Interviewer: The target is a YutG/PgpA domain-containing protein from Euryarchaeota, possibly a single domain of it: MNAQELLQKLESKGVTLEAMLDTAMELYIGEEKEAAREKLRGLMLRYLNDINVQALLMAALLLEEGFKVEGDPVNLVADELIGINLAEYIGGKMALFNFFYYDTRKPGILAELPPFLDDAIGGFIAGCMTKLFEGEL

The starting design is a 67-residue minibinder: GRAELRAALKRFEGHLEEALAEGKTSDDPSFVEIAKQFTPEELRVIARKYPFFQDYAEQVMGTPLNQ

A model of the two together, with the target as the first chain:
Amino acid sequence: MNAQELLQKLESKGVTLEAMLDTAMELYIGEEKEAAREKLRGLMLRYLNDINVQALLMAALLLEEGFKVEGDPVNLVADELIGINLAEYIGGKMALFNFFYYDTRKPGILAELPPFLDDAIGGFIAGCMTKLFEGEL
Amino acid sequence: GRAELRAALKRFEGHLEEALAEGKTSDDPSFVEIAKQFTPEELRVIARKYPFFQDYAEQVMGTPLNQ
């Protein structure tokens, strides 16, 4: 699978690159917001080409289609584990704090996604947002 | 200057390492006390990299960060 094929699958579920960018930028603090948005776009596209990110996002897509979950059961943590691994893989262990924040606040599209996609996309965004500032100082 | 901000970010990341080792998450109340250790300029830099921290930073500063 390549990044373009993965992105088409995400977009078929309403998860567009623009929606992910809009979601992430709701929490951006600082000046030059459009420059930061374009830098974040580059990071997201870079990681959508990473085979491990592809595998974890595909796992969430497949689980959402094949593993039917009624409601939001408090004992289901497999979706959270996918999001944790995405955030940590992309942004390092410190990205987990941003992931838990997104998982609680559910900005933008995260408020509308079903459980596996919600956590996976939240983890992807949290990882990329943490990575955005790598080497900034 | 930039060297002082870089040192502050590194110091904050030390607090995050400790929080991770203790199993804490983004909602732990100790982050308010951590925020008090930093100047407003340092808090802005920290909250840019770590958005989860912005509510704690704003609470300590008494003003929104995007002003």

How does it sit?

Designer: Every structure and outcome here is computed, and none has been tested experimentally. The binder has four helices. Its Leu16, Ala19, Leu20, Phe31 and Phe52 gather around the target's Phe97, and Phe52 also meets target Tyr101. The backbone of binder Lys49 hydrogen-bonds to target Asn98, while binder Asp55 forms a salt bridge with target Arg105. Further contacts reach the target's Ile29, Met94, Phe133 and Leu137.

Interviewer: What happens with arginine in place of the binder's Glu4?

Designer: Glu4, in the first helix, has no stable contact with the target. The mutation is predicted to be harmless but no help, so the starting design remains the running best. Arginine finds no partner either, which may be why reversing the charge matters so little.

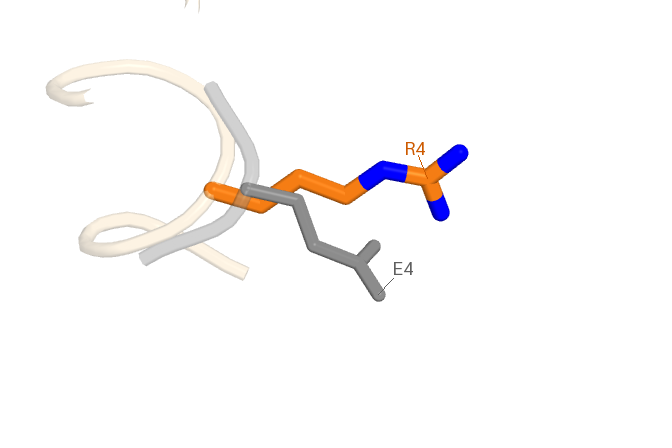
Arginine (orange) in place of Glu4 (gray), with no target residue, otherwise blue, near enough to draw. Throughout, dashed lines are the polar contacts of just the one model drawn; the text follows the consensus of the predictions, so the two can differ.

Interviewer: And histidine in place of Tyr56?

Designer: Tyr56 lies in the fourth helix and does not consistently touch the target. This variant is superior by the score and becomes the running best. Histidine makes no lasting contact either, so the contacts don't explain the gain.

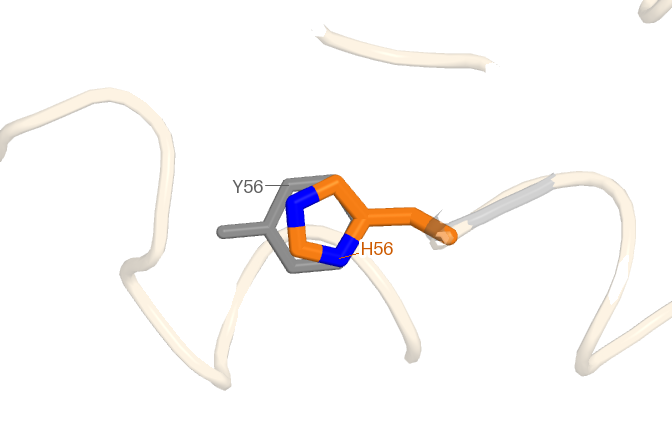
Histidine in place of Tyr56, with no target residue close enough to show.

Interviewer: What about valine in place of Phe31 together with isoleucine in place of Phe52?

Designer: Phe31, in the second helix, rests against target Phe97. Phe52, in the fourth, meets the target's Phe97 and Tyr101, and its backbone hydrogen-bonds to Asn98. The pair is predicted to weaken binding greatly and is dropped. The binder can no longer be placed reliably. Smaller, branched side chains probably cannot fill the space around the target's rings, though neither mutation can be blamed alone.

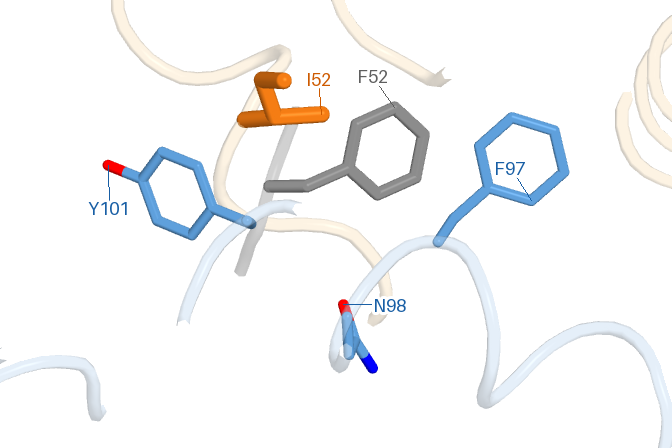
Isoleucine in place of Phe52, beside target Phe97, Asn98 and Tyr101.

Interviewer: How does proline in place of Ser26 fare?

Designer: This binder loop residue hydrogen-bonds to the backbone of target Phe97. The mutation is predicted to be harmful, and serine stays. The resulting pose is too uncertain to read contacts from. Proline has neither a hydroxyl nor a backbone NH to donate a hydrogen bond, and it restricts the loop, either of which could matter.

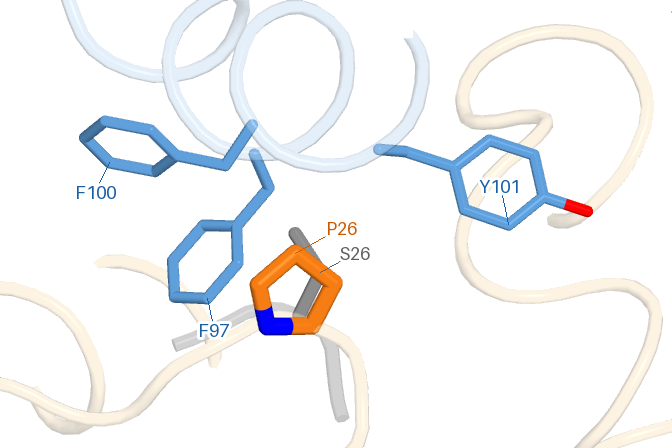
Proline in place of Ser26, with target Phe97, Phe100 and Tyr101.

Interviewer: Suppose the binder has alanine in place of Lys10 and glutamate in place of Gln59.

Designer: These sit in the first and fourth helices, and neither holds a contact with the target. Together the mutations are predicted to strengthen binding, so both join His56 in the running best. The new residues also stay off the target. The binder becomes more negative, but the contacts reveal neither a cause nor which mutation matters.

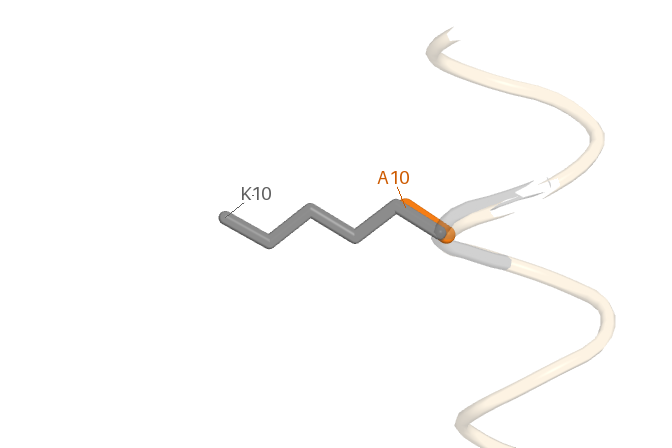
Alanine in place of Lys10, with no target residue within drawing range.

Interviewer: What does glutamine in place of Glu17 do?

Designer: Glu17, on the first helix, leans on target Met94. Predicted binding is essentially unchanged, and the mutation is not kept. Glutamine makes the same contact, suggesting that it does not depend on charge. Elsewhere, binder Asn66 gains a hydrogen bond to the backbone of target Gly30, without evident benefit.

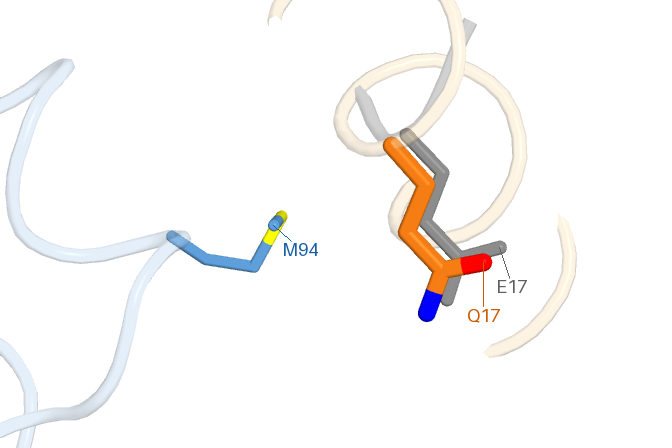
Glutamine in place of Glu17, next to target Met94.

Interviewer: And valine in place of Ala47, with isoleucine in place of Pro51?

Designer: Ala47, in the third helix, touches target Ile29. Pro51, at the start of the fourth, grazes the target's Leu27, Asn98, Tyr101 and Met129. By the score this variant is far inferior, and it is discarded. No dependable pose emerges. Added bulk may crowd the interface, or losing proline may disturb the start of the helix, but the two mutations cannot be separated.

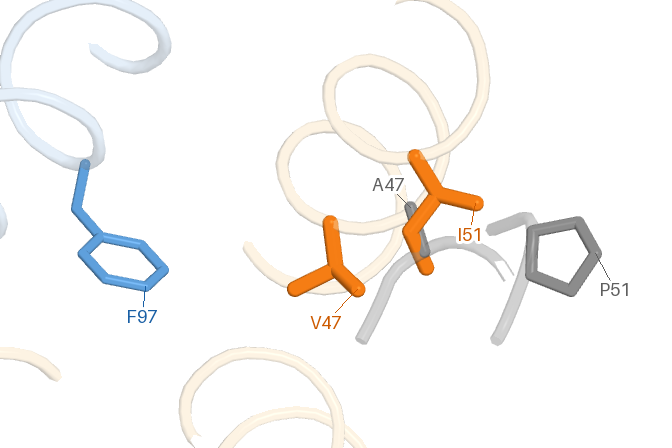
Isoleucine in place of Pro51 and valine in place of Ala47, with the old binder overlaid on the new pose and target Phe97 drawn.

Interviewer: What comes of valine in place of Thr63 and aspartate in place of Asn66?

Designer: Both are in the binder's tail. Thr63 has no regular partner on the target, whereas Asn66 hydrogen-bonds to the backbone of target Glu26 and lies against Ile29. The combination is predicted to diminish binding and is left behind. Neither new residue keeps hold of the target, and binder Asp55 loses its hydrogen bond and packing with target Tyr101. Aspartate lacks asparagine's hydrogen-bond donor, a plausible cause, although the valine could contribute.

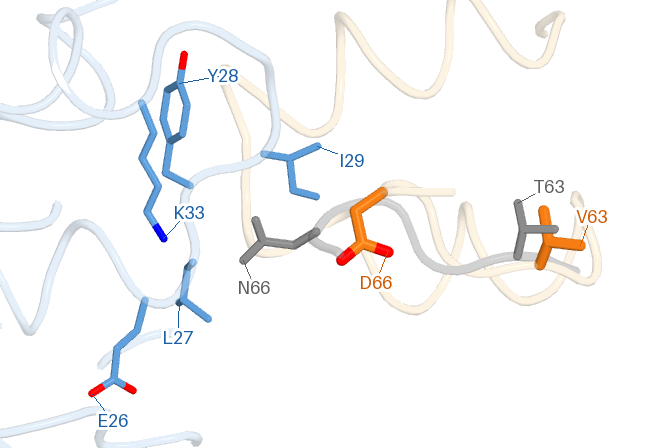
Aspartate in place of Asn66 and valine in place of Thr63, with target Glu26 through Ile29 and Lys33.

Interviewer: How about serine in place of Gly1?

Designer: The binder's first residue makes no persistent target contact. The variant is level by the score, so glycine remains. Serine does not engage the target either. Binder Leu9 picks up target Phe133 while binder Val45 lets go of target Leu137, perhaps an even trade.

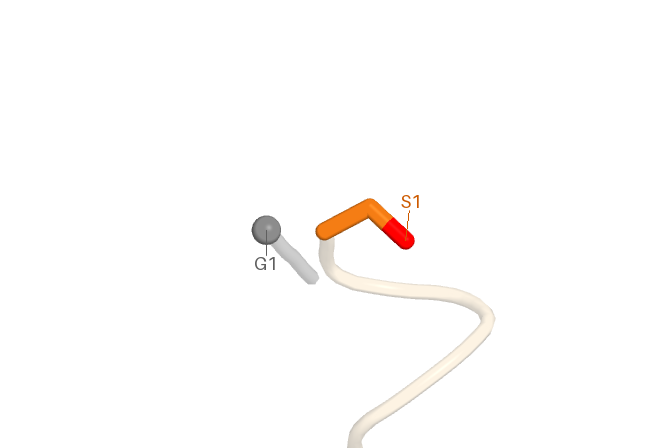
Serine in place of Gly1, with no target residue near enough to appear.

Interviewer: What happens with methionine in place of Phe52?

Designer: In the running best, Phe52 nestles against the target's Phe97, Asn98 and Tyr101, with its backbone bonded to Asn98. Methionine is predicted to weaken binding sharply and is not adopted. It still touches both target rings but loses Asn98. Binder Asp55 also parts from target Tyr101, and binder Arg48 from target Gly30. Hydrophobicity alone seems insufficient here, and a flat, rigid ring may hold the neighbouring contacts in position.

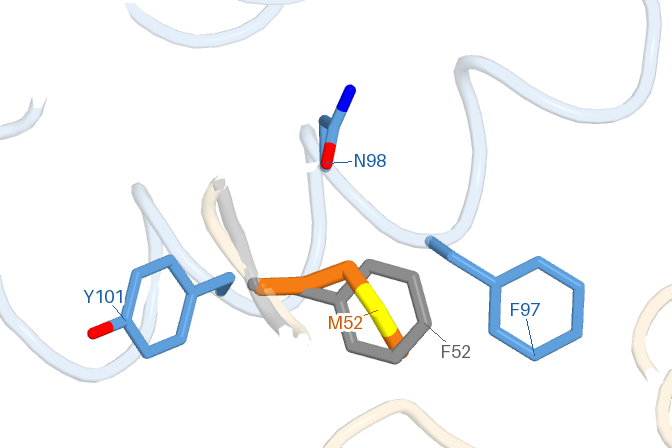
Methionine in place of Phe52, among target Phe97, Asn98 and Tyr101.

Interviewer: And glycine in place of Asn66?

Designer: Asn66 still bonds to the backbone of target Glu26 and rests on Ile29. This variant is inferior by the score, so asparagine stays. Glycine only brushes Ile29, and the hydrogen bond is gone. As a lone mutation, it suggests that asparagine helps fasten the tail, which glycine may also make floppier.

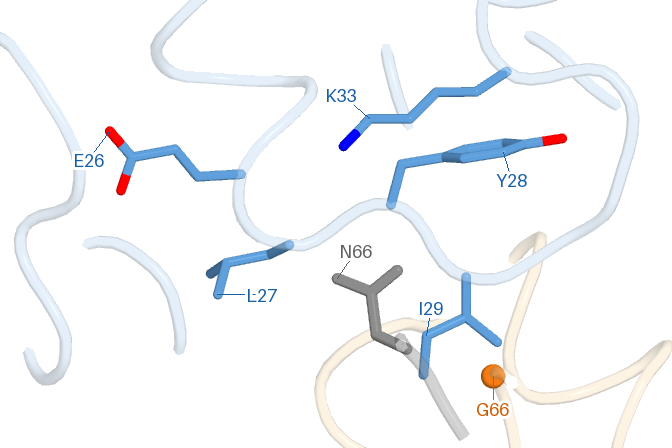
Glycine in place of Asn66, with target Glu26 through Ile29 and Lys33.

Interviewer: What about isoleucine in place of Leu65?

Designer: This tail leucine also lies against target Ile29. The swap is predicted to be harmless, with no gain to carry forward. Isoleucine touches Ile29 only lightly, while binder Arg2 gains contact with target Leu137. The exact shape at position 65 appears to matter little between these two isomers.

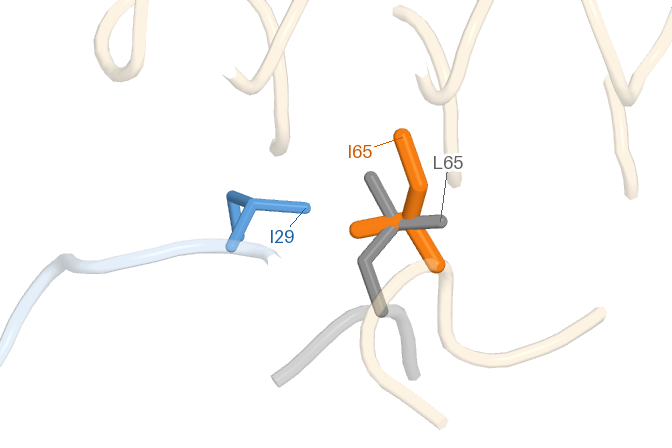
Isoleucine in place of Leu65, near target Ile29.

Interviewer: How does the binder do with valine in place of Leu16 and leucine in place of Asn66?

Designer: Leu16, on the first helix, covers target Met94 and Phe97, and Asn66 holds target Glu26 and Ile29. The pair is predicted to be harmful and is set aside. Valine keeps both partners, but the new leucine rests on target Leu27 without a hydrogen bond. Binder Ser26 trades its bond to target Phe97 for simple packing, among other shifts. Losing the amide at position 66 would fit the aspartate and glycine variants too, though valine may share the cost.

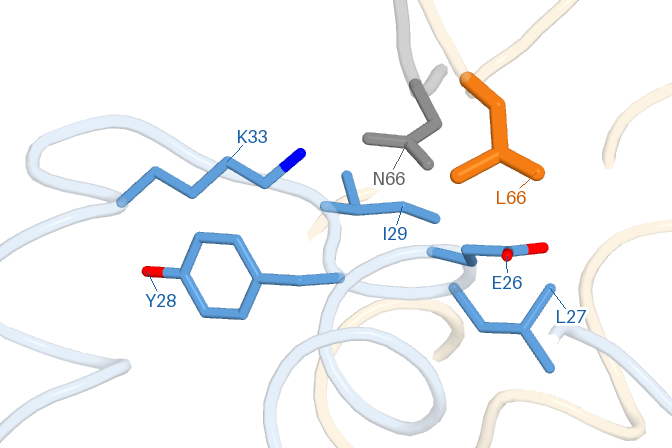
Leucine in place of Asn66, with target Glu26 through Ile29 and Lys33.

Interviewer: And arginine in place of Phe52?

Designer: The phenylalanine sits against the target's Phe97, Asn98 and Tyr101, as before. Arginine is predicted to diminish binding severely, and the running best stands. The binder's placement becomes uncertain. A flexible, charged side chain probably suits this aromatic patch poorly, and like isoleucine and methionine, it offers no ring.

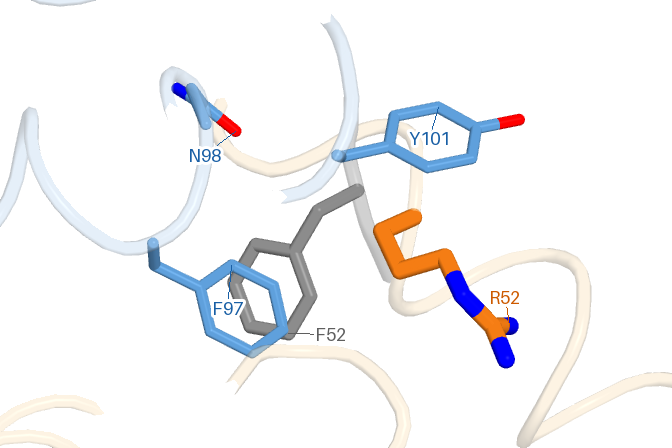
Arginine in place of Phe52, with target Phe97, Asn98 and Tyr101.

Interviewer: What does leucine in place of Phe53 do?

Designer: Phe53, in the fourth helix, has no sustained contact with the target. This mutation is predicted to boost binding greatly and enters the running best. Leucine does not engage the target either, but contacts shift elsewhere. Binder Leu5 gains target Leu137, binder Leu9 gains target Phe133, and binder Arg6 loses its hydrogen bond to Leu137. Binder Ser26 moves its hydrogen bond from the backbone of target Phe97 to that of Tyr101. The effect looks indirect, perhaps because a smaller side chain lets the binder's helices settle differently.

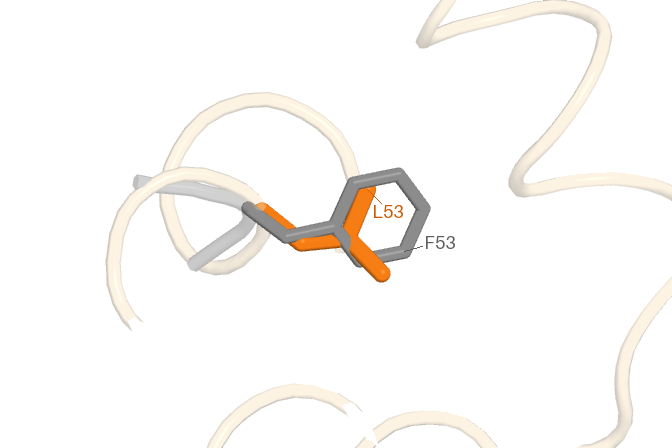
Leucine in place of Phe53, with no target residue close enough to draw.

Interviewer: How about isoleucine in place of Arg2?

Designer: Arg2, early in the first helix, hydrogen-bonds to the backbone of target Glu136. The mutation is predicted to be neutral and is not retained. Isoleucine gives up that bond and just skims target Leu137, which suggests that this peripheral bond contributes little.

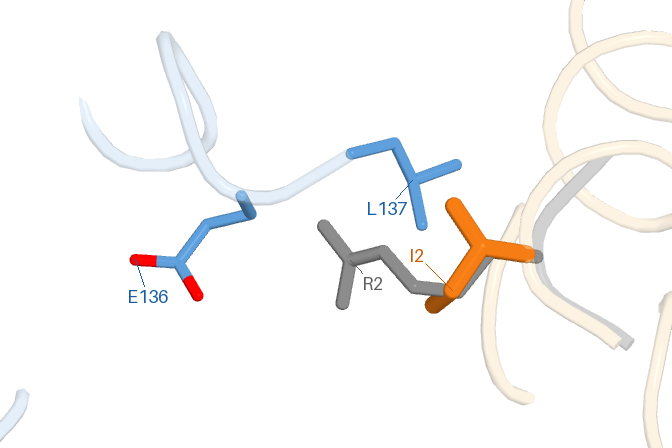
Isoleucine in place of Arg2, by target Glu136 and Leu137.

Interviewer: What happens with isoleucine in place of Ser26 and methionine in place of Arg48?

Designer: Ser26 now bonds to the backbone of target Tyr101, and Arg48, in the third helix, lies against target Ile29 and Phe133. The variant is far inferior by the score and is rejected. Isoleucine touches the target's Phe97, Phe100 and Tyr101 but makes no hydrogen bond, while methionine keeps arginine's partners and adds target Gly30. Among other changes, binder Thr25 and Phe31 lose target Phe100 and Phe97, respectively. As with proline, losing serine's bond may unsettle the loop, but methionine's share is unknown.

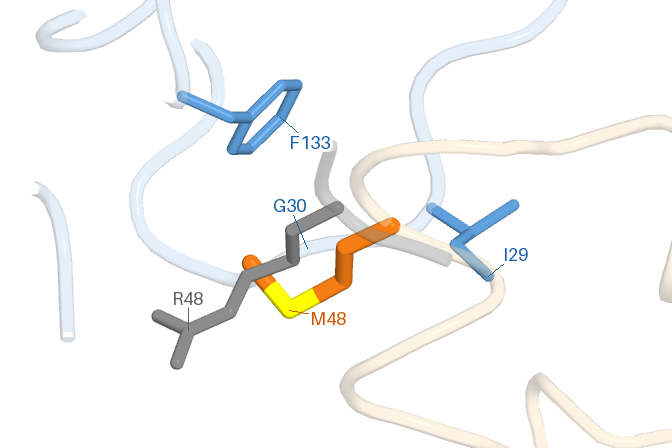
Methionine in place of Arg48, with target Ile29, Gly30 and Phe133.

Interviewer: Which design comes out best overall?

Designer: The one with alanine in place of Lys10, leucine in place of Phe53, histidine in place of Tyr56 and glutamate in place of Gln59. It is far superior to the start by the score, and its interface is predicted with confidence, yet none of those four residues steadily touches the target.

Its sequence is: GRAELRAALARFEGHLEEALAEGKTSDDPSFVEIAKQFTPEELRVIARKYPFLQDHAEEVMGTPLNQ

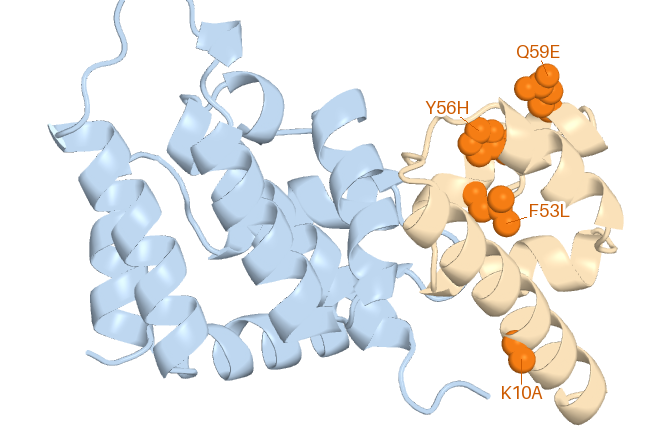
The whole final complex, with the target pale blue, the binder pale orange and the side chains that differ from the start as orange spheres.

Interviewer: So what does this target want from a binder?

Designer: The predictions favor an aromatic ring at binder position 52, set against the target's Phe97 and Tyr101, with the binder's nonpolar Leu16, Ala19, Leu20 and Phe31 completing the cover over Phe97. They favor small polar side chains that can bond to the target's backbone, namely serine at 26 and asparagine at 66. The best model also keeps backbone bonds from binder positions 49 and 52 to target Asn98, an acidic residue at 55 facing target Tyr101 and Arg105, and packing around the target's Ile29, Phe133 and Leu137.

Away from direct contact, they favor leucine at 53, histidine at 56, and alanine at 10 paired with glutamate at 59. They argue against nonaromatic replacements for Phe52, proline at 26 and removing the amide at 66. Enlarging positions 47 and 51 together, or making 26 and 48 hydrophobic together, is also predicted to be very harmful.